The target is an ArsR family transcriptional regulator from Hyphomicrobiales: MSFASRLEEEARLVILRVLAEQPDLRVNSSMLRDELDALWGINRTRDWLHVQLGWLAEMGAITVQDVATVKIATLTARGLDHVERRIVLPGVKRPSPPEA

The starting binder is a nanobody (VHH): QVQLQESGGGLVQPGGSLRLSCAASGFIDPSYFMSWVRQAPGEGREWVSSIRVGDGRTYYDDSVKGRFTIARDNVKNTLYLLMDSLKSDDTAVYYCTTSIGLNGGIDSSDVWGQGTQVTVSS

The two are predicted to dock like this:
């Protein structure tokens, strides 16, 4: 498994976690890119992020709406189930179990 | 309910500058974002920039980063967009809006102002 593949799997989990923290379960892709860089150390282009969003949408973990130059991502129940460890989405890093 | 009123638009040459203002009347929860969204004729709405009310953290679309500056005056309850190095494709009506979360305000049932026209032409 390549470093690039591991980075993608980790970033996909982080994307789902950030979405789960939003009051409306939604992000615009430019704001998300900045959050990934500033808080998670994932410094990738918005185009790279759009590829990851497309991948997650194909897996049914999110929905994506194209709005001008950004994409609006919304977490689905299936995506939340992965974040909560109720299912396993192939190609997404598995969240760590809760401590205690 | 908060009301928003934009001002400061106008006609400017490429390379020029403008400062947009958005006066807010009423309370805006510190957990909310205030945003600038723009719309050119015949186009959909395009997110430009956001600021979180409570801590002042700022966000910019890549197309305006380094050229535009968002700021908020808490005392006057006024949002600003300082636009430098304007280009013809910045021509649009600019709207001030509020939103929750990291969505940028473009597709939510948020409060919107009336808009102010910015025209960049030679």
């Amino acid at each position: 498994m390549s470093f690039a593949s591991r980075l993608e799997e980790e970033a996909r989990l982080v994307i789902l976690r950030v979405l789960a923290e939003q009051p409306d379960l939604r992000v615009n892709s430019s704001m998300l890119r900045d959050e990934l860089d500033a808080l998670w150390g994932i410094n990738r282009t918005r185009d790279w992020l759009h590829v990851q969003l497309g991948w997650l949408a194909e897996m049914g973990a999110i929905t994506v709406q194209d709005v001008a130059t950004v994409k609006i991502a919304t977490l689905t129940a299936r995506g939340l189930d992965h974040v909560e460890r109720r299912i396993v989405l192939p190609g997404v890093k598995r969240p760590s179990p809760p401590e205690a | 309910q908060v009301q928003l009123q934009e001002s400061g638009g106008g006609l400017v040459q490429p390379g020029g500058s403008l400062r947009l203002s958005c006066a807010a009347s009423g309370f805006i929860d510190p957990s909310y974002f205030m945003s600038w969204v723009r719309q050119a004729p015949g186009e959909g709405r395009e997110w430009v920039s956001s600021i979180r009310v409570g801590d002042g953290r700022t966000y910019y679309d890549d197309s305006v980063k380094g050229r535009f500056t968002i700021a908020r005056d808490n005392v006057k309850n006024t949002l600003y967009l300082l636009m430098d190095s304007l280009k013809s494709d910045d021509t649009a009506v600019y709207y001030c809006t509020t939103s929750i979360g990291l969505n940028g305000g473009i597709d939510s049932s948020d409060v919107w102002g009336q808009g102010t026209q910015v025209t960049v032409s030679s």

The site on the target includes a helix bearing Ser30, Met31, Asp34, Glu35 and Ala38. Nearby lie a loop (Gln22 to Asp24), a strand (Arg26 to Asn28) and the hydrophobic strand residues Val67, Val70 and Ile72.

All structures here are computed, and each change in binding reflects how a structure prediction model rates the interface, with nothing measured. Numbering is sequential along each chain and follows no antibody scheme. Every replacement is made in the binder, starting from the baseline, the best design so far.

What happens when Arg57 to Leu in CDR2 is paired with Leu102 to Val in CDR3? Arg57 forms a salt bridge with target Glu35. Leu102 nestles among target Gln22, Val27, Met31 and Glu35, with backbone hydrogen bonds to Gln22 and Asn28.

Prediction: The pair is computed to be strongly unfavorable, and no reliable pose emerges. Either the lost charge or the shorter side chain at 102 could be responsible.

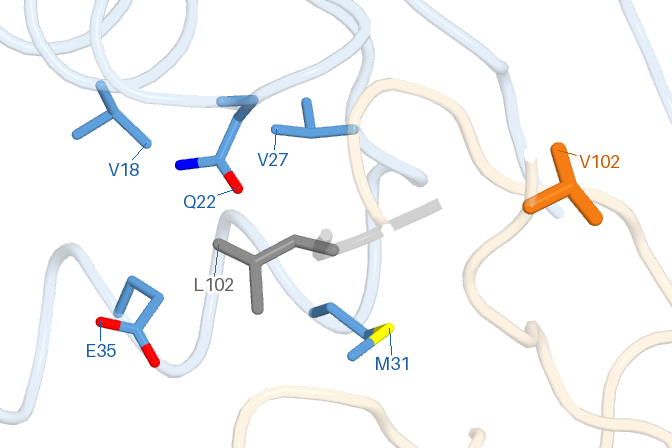
Leu102 to Val, overlaid on the earlier pose near target Gln22, Val27 and Met31, with the old side chain gray, the new one orange and target residues blue. Here and below, any dashes link polar atoms that lie close in one sampled model; the text goes by what most predictions agree on, which may be fewer bonds.

What about Leu102 to Gln alone, which puts an amide where leucine meets target Val27 and Met31?

Prediction: Binding is predicted to weaken greatly. The binder cannot be placed with confidence, plausibly because a polar group suits these nonpolar neighbors poorly.

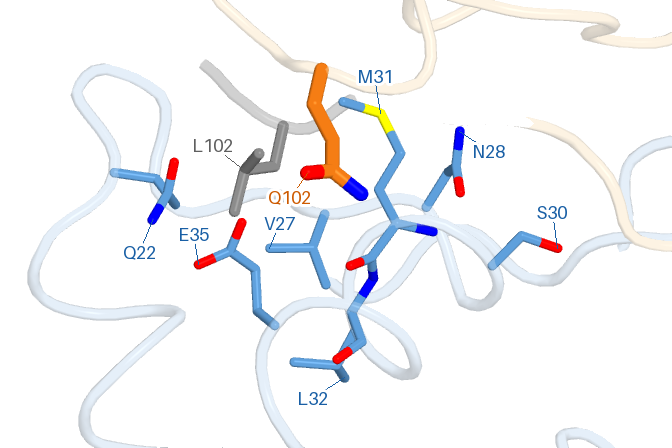
Leu102 to Gln, overlaid on the earlier pose among target Gln22, Val27, Met31 and Glu35.

How does that same pocket respond to an isomer, Leu102 to Ile?

Prediction: This is computed to be unfavorable, though less so than glutamine. The pose is again uncertain. Isoleucine branches closer to the backbone, so shape probably matters as well as hydrophobicity.

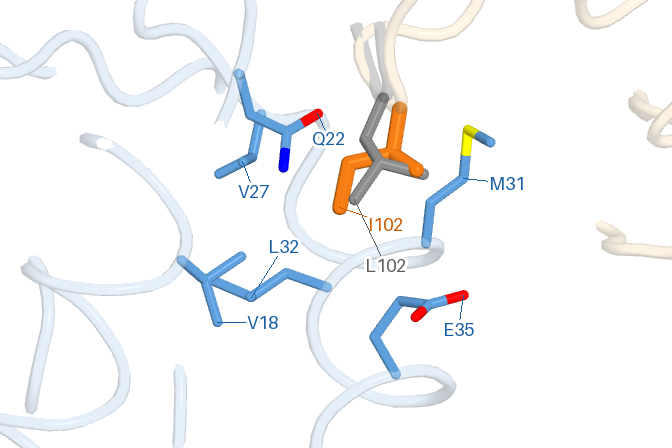
Leu102 to Ile, with target Val18, Gln22, Val27 and Met31.

What follows from Ile100 to Ser with Ile106 to Leu, both in CDR3? Ile100 rests on target Pro23 and Asp24, and Ile106 on target Val67 and Ile72.

Prediction: Together they are predicted to strengthen binding, and both enter the baseline. Ser100 retains the contact with target Pro23, while Leu106 keeps both partners. A smaller residue may suit the target loop, or leucine may fit the hydrophobic patch better; the trial cannot separate the two.

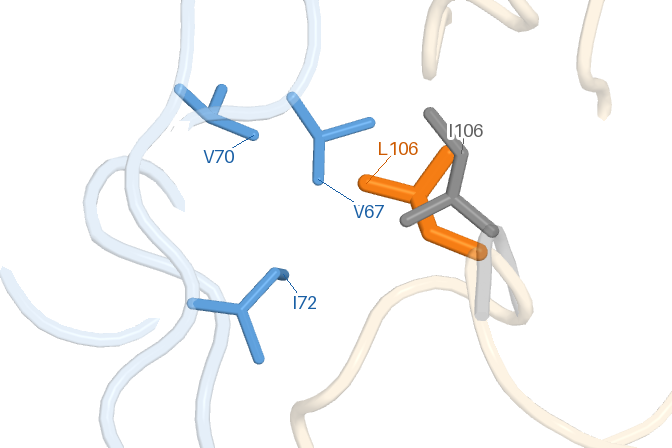
Ile106 to Leu, beside target Val67, Val70 and Ile72.

What does Leu106 to Asp do, where leucine lies against target Val67 and Ile72?

Prediction: It is computed to be highly unfavorable. Asp106 trades those contacts for a salt bridge with target Arg26, which apparently cannot repay the lost hydrophobic packing.

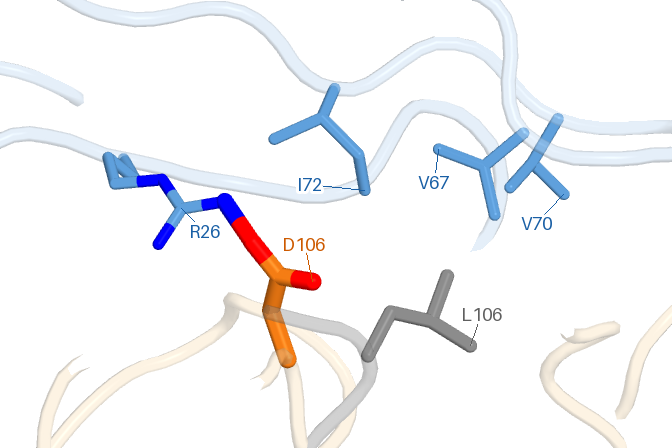
Leu106 to Asp, with target Arg26, Val67 and Ile72.

How does Leu102 to Tyr fare in the pocket lined by target Gln22, Val27, Met31 and Glu35?

Prediction: Tyrosine is predicted to weaken binding sharply. It touches the same residues and adds a hydrogen bond to target Glu35, but the backbone bond to target Gln22 disappears. The ring may be too bulky to sit as leucine does.

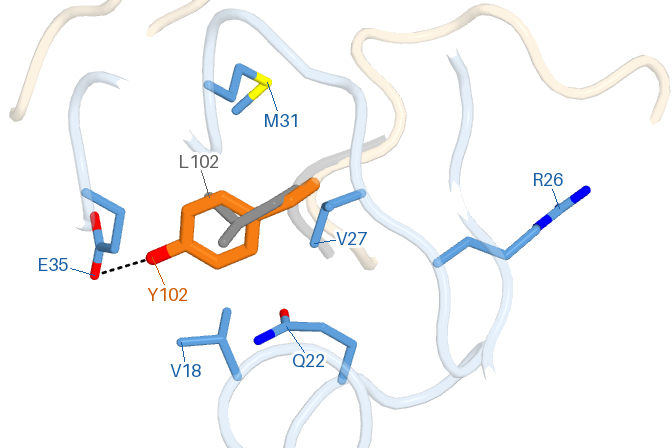
Leu102 to Tyr, among target Gln22, Val27, Met31 and Glu35.

What if CDR2 takes Asp55 to Gly and Tyr59 to Val? Asp55 has no lasting contact, while Tyr59 leans on target Met31 and Asp34 and hydrogen-bonds to Glu35.

Prediction: The combination is computed to be favorable and becomes the baseline. Val59 sits against target Ser30 and Asp34, and Gly55 stays clear. Binder Arg57 adds a salt bridge with target Asp34 and contact with Ala38, and framework Trp47 reaches target Val70. Binder Asp61 loses its bridge to target Arg46, and Ser100 eases off target Pro23. The smaller residues may let CDR2 settle better against the acidic helix.

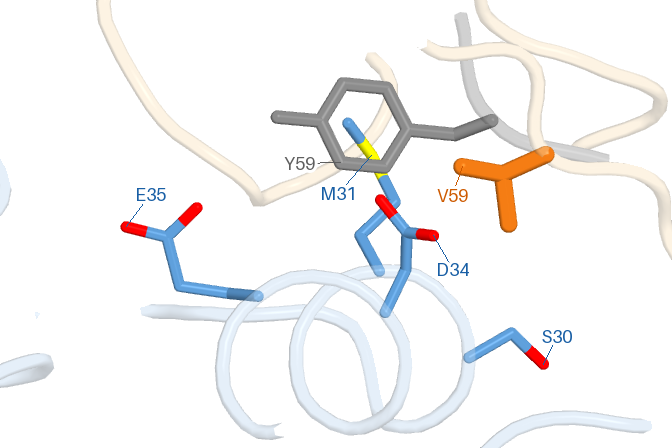
Tyr59 to Val, facing target Ser30, Met31, Asp34 and Glu35.

What comes of Arg57 to Tyr with Ser100 to Ile? Arg57 now pairs with target Asp34 and Glu35, whereas Ser100 only grazes target Pro23.

Prediction: Much weaker binding is predicted, with no dependable pose. Losing the salt bridges is a likely cause, although Ile100 may contribute.

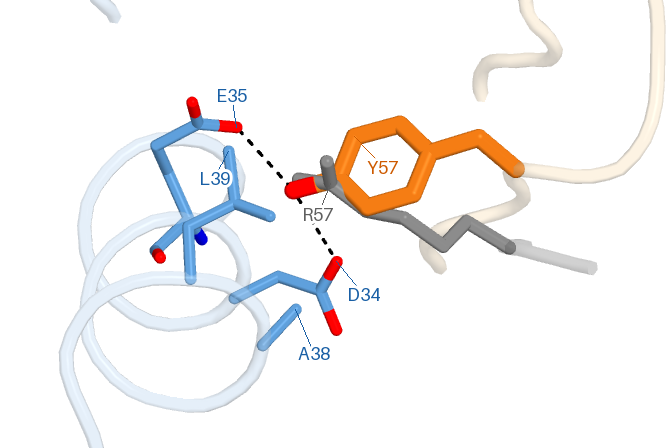
Arg57 to Tyr, near target Asp34, Glu35 and Ala38.

And Val59 to Leu with Ser100 to Arg? The valine touches target Ser30 and Asp34, and the serine hardly reaches target Pro23.

Prediction: These are computed to be very unfavorable. Leu59 contacts target Met31 and Asp34, Arg100 meets target Pro23, and binder Arg57 leaves target Ala38. Added bulk at either position may displace the binder.

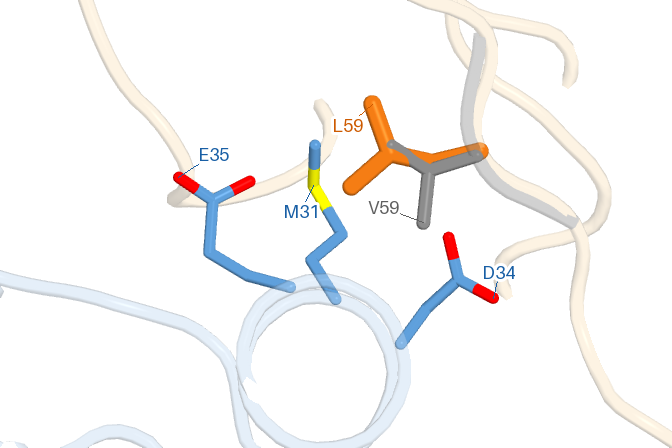
Val59 to Leu, with the old binder overlaid on the new pose beside target Met31, Asp34 and Glu35.

What is the effect of Phe33 to Glu in CDR1 with Gly104 to Leu in CDR3? Phe33 lies against target Met31, and Gly104 brushes target Asn28 and Met31.

Prediction: The pair is predicted to weaken binding severely, leaving the pose unresolved. A charge beside the methionine could be costly, as could a side chain where glycine had none.

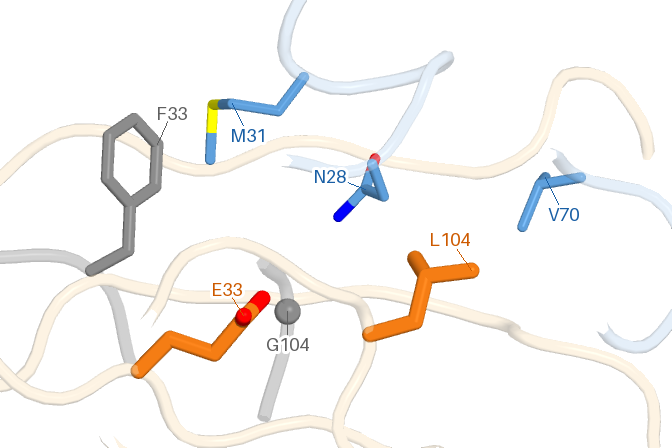
Gly104 to Leu and Phe33 to Glu, with target Asn28, Met31 and Val70.

What if Gly104 to Leu comes instead with Asn103 to Leu, whose asparagine hydrogen-bonds to target Asp24?

Prediction: The computed effect is again strongly unfavorable. Leu103 exchanges that bond for contact with target Arg26 and Ile72, Leu104 meets target Met31, and binder Trp47 loses target Asn28. Both trials with Leu104 fare poorly, hinting that the loop needs glycine's small size or flexibility.

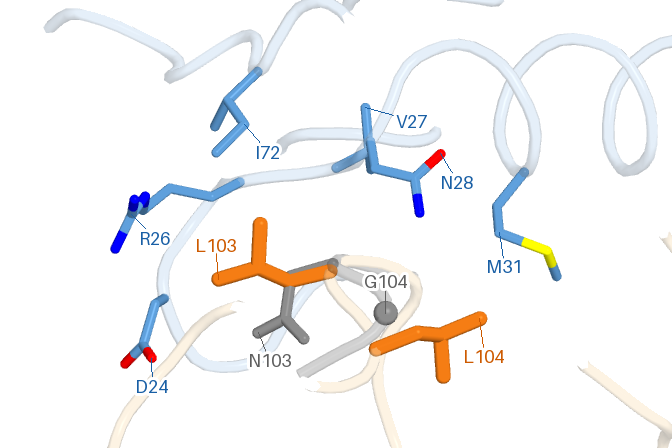
Asn103 to Leu and Gly104 to Leu, near target Asp24, Arg26, Met31 and Ile72.

How do Ser100 to Ile and Ser108 to Glu act together in CDR3? Ser100 skims target Pro23, and Ser108 has no stable partner.

Prediction: They are predicted to weaken binding. Ile100 packs against target Pro23 and Glu108 finds no partner, so the contacts do not explain the loss.

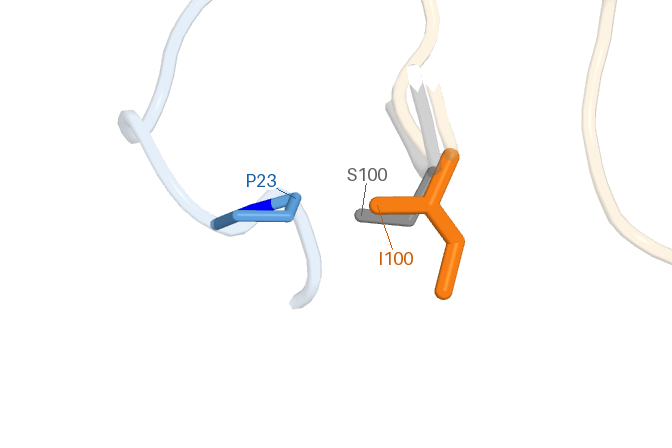
Ser100 to Ile, beside target Pro23.

What about Ser50 to Thr with Arg57 to Ser in CDR2? Ser50 touches target Met31, while Arg57 spans target Asp34, Glu35 and Ala38.

Prediction: This variant is computed to be highly unfavorable. Thr50 keeps its contact, but Ser57 scarcely reaches target Asp34. The missing salt bridges seem the likelier cause.

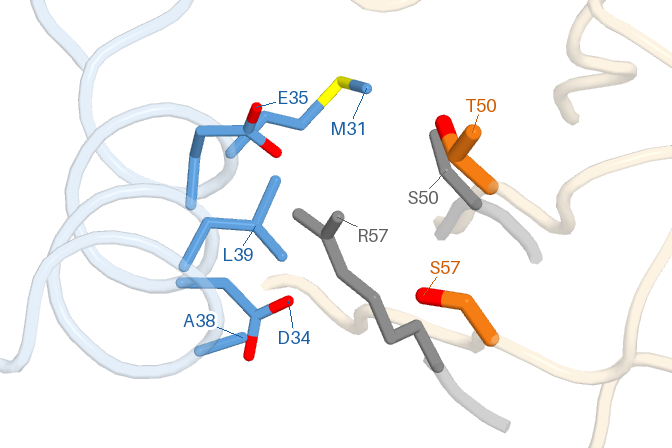
Arg57 to Ser and Ser50 to Thr, along target Met31, Asp34, Glu35 and Ala38.

What does Asn103 to Ala do alone, given the asparagine's hydrogen bond to target Asp24?

Prediction: It is predicted to strengthen binding and joins the baseline. Ala103 rests on target Arg26, binder Leu106 gains a backbone hydrogen bond to that arginine, and binder Ser108 now hydrogen-bonds to target Asp24. Trimming one side chain seems to let the rest of CDR3 engage.

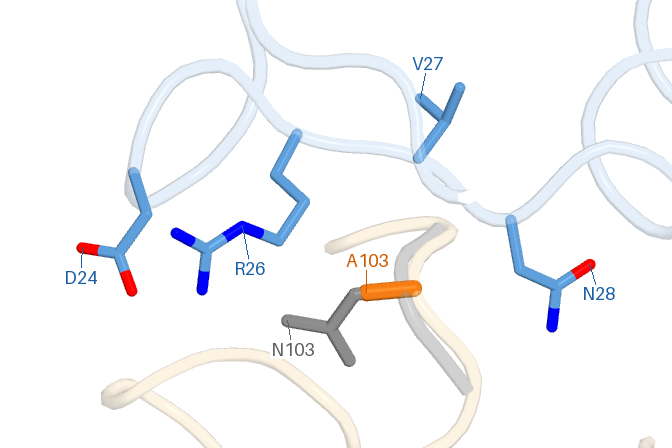
Asn103 to Ala, with target Asp24, Arg26, Val27 and Asn28.

What happens with Phe33 to Tyr and Val59 to Tyr? Phe33 contacts target Met31, and Val59 contacts target Ser30 and Asp34.

Prediction: Binding is predicted to weaken greatly. Both tyrosines touch target Met31, and Tyr59 bonds to target Glu35 again. Binder Asp61 and Lys65 regain salt bridges, but Arg57 loses target Asp34 and Ala38, and Trp47 loses target Val70. This return toward the starting arrangement points to Tyr59, without clearing Tyr33.

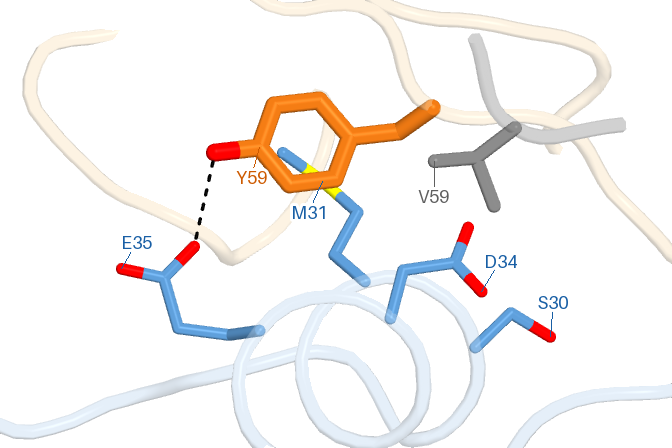
Val59 to Tyr, facing target Ser30, Met31, Asp34 and Glu35.

How does Ser100 to Ala fare, where serine has only a glancing contact with target Pro23?

Prediction: It is computed to be about neutral, and the baseline keeps serine. Ala100 makes no lasting contact, suggesting that the hydroxyl contributes little.

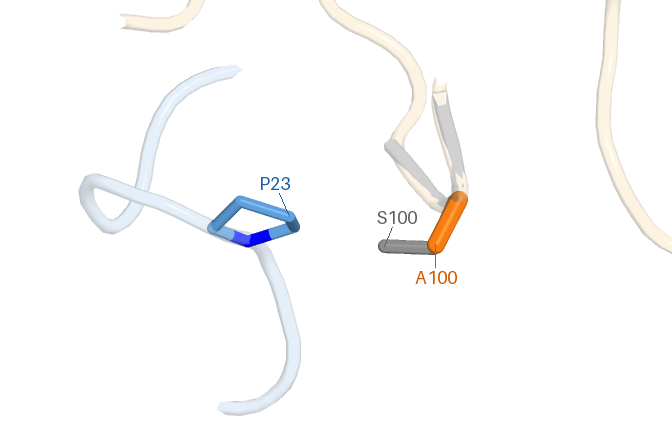
Ser100 to Ala, beside target Pro23.

What results from Arg57 to His with Ala103 to Val? The arginine bridges target Asp34 and Glu35, and the alanine touches target Arg26.

Prediction: The pair is computed to be strongly unfavorable. His57 merely grazes target Ala38. Val103 adds contact with target Val27 and a backbone bond to Asn28, while binder Arg52 and Asp107 form salt bridges with target Glu35 and Arg26, respectively. These gains apparently cannot replace Arg57, though valine may carry its own cost.

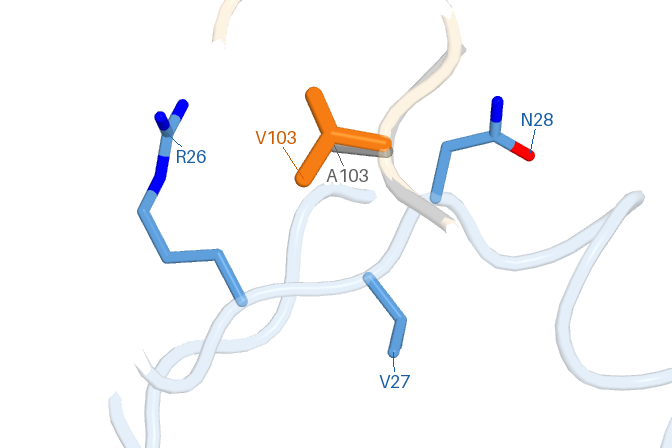
Ala103 to Val, along target Arg26, Val27 and Asn28.

What about Gly101 to His in CDR3, where glycine lightly touches target Gln22, Pro23 and Met31?

Prediction: Histidine is predicted to weaken binding sharply. It packs against and hydrogen-bonds to target Asp24, while binder Ser108 loses its bonds there and Arg57 leaves target Ala38. The new side chain probably disrupts a better arrangement.

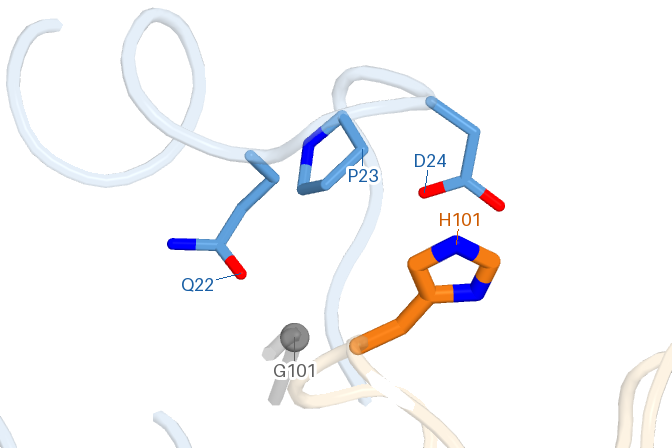
Gly101 to His, near target Gln22, Pro23 and Asp24.

What do Phe33 to Leu and Ser108 to Lys do? Phe33 sits on target Met31, and Ser108 hydrogen-bonds to target Asp24.

Prediction: They are computed to be unfavorable. Leu33 still touches target Met31, but Lys108 has no steady partner, and the salt bridge to target Arg46 passes from binder Asp62 to Asp61. The lost hydrogen bonds may explain the decline, though neither replacement is tested alone.

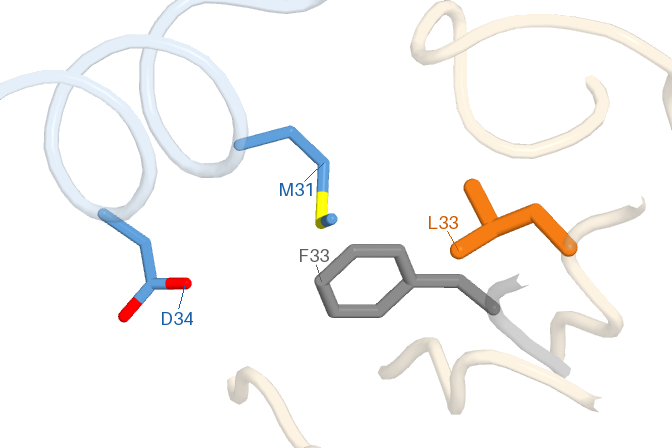
Phe33 to Leu, with target Met31 and Asp34.

The best design carries Asp55 to Gly, Tyr59 to Val, Ile100 to Ser, Asn103 to Ala and Ile106 to Leu. Its interface is modelled with confidence, and it is predicted to bind far more strongly than the start.

Its sequence is: QVQLQESGGGLVQPGGSLRLSCAASGFIDPSYFMSWVRQAPGEGREWVSSIRVGGGRTVYDDSVKGRFTIARDNVKNTLYLLMDSLKSDDTAVYYCTTSSGLAGGLDSSDVWGQGTQVTVSS

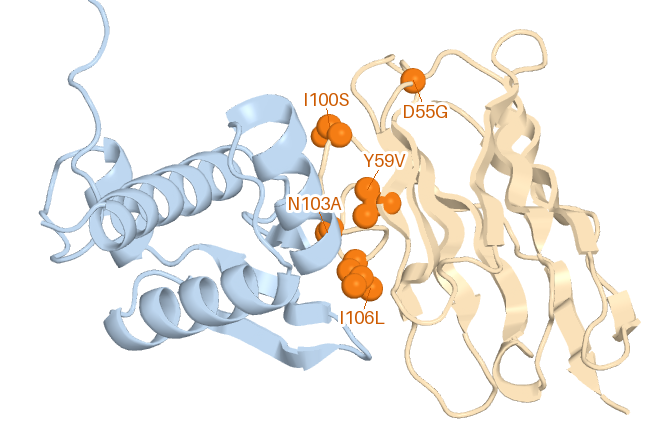
The whole final complex, with the target pale blue, the binder pale orange and side chains that differ from the start as orange spheres.

What does this target want from a binder? The predictions favor leucine at 102, fitted among target Gln22, Val27, Met31 and Glu35, and a hydrophobic residue at 106 beside target Ile72. They also favor arginine at 57 against target Asp34 and Glu35, although it is only ever replaced alongside another residue. Binder Phe33, Trp47 and Ser50 surround target Met31.

Around these anchors, compact side chains are preferred: alanine at 103, glycine at 101, serine or alanine at 100 and, judging from paired replacements, valine at 59, glycine at 104 and serine at 108 to bond with target Asp24. The predictions argue against reshaping Leu102, removing the charge at 57, placing an acid at 106 or crowding CDR3, even when the replacement brings a new hydrogen bond or salt bridge.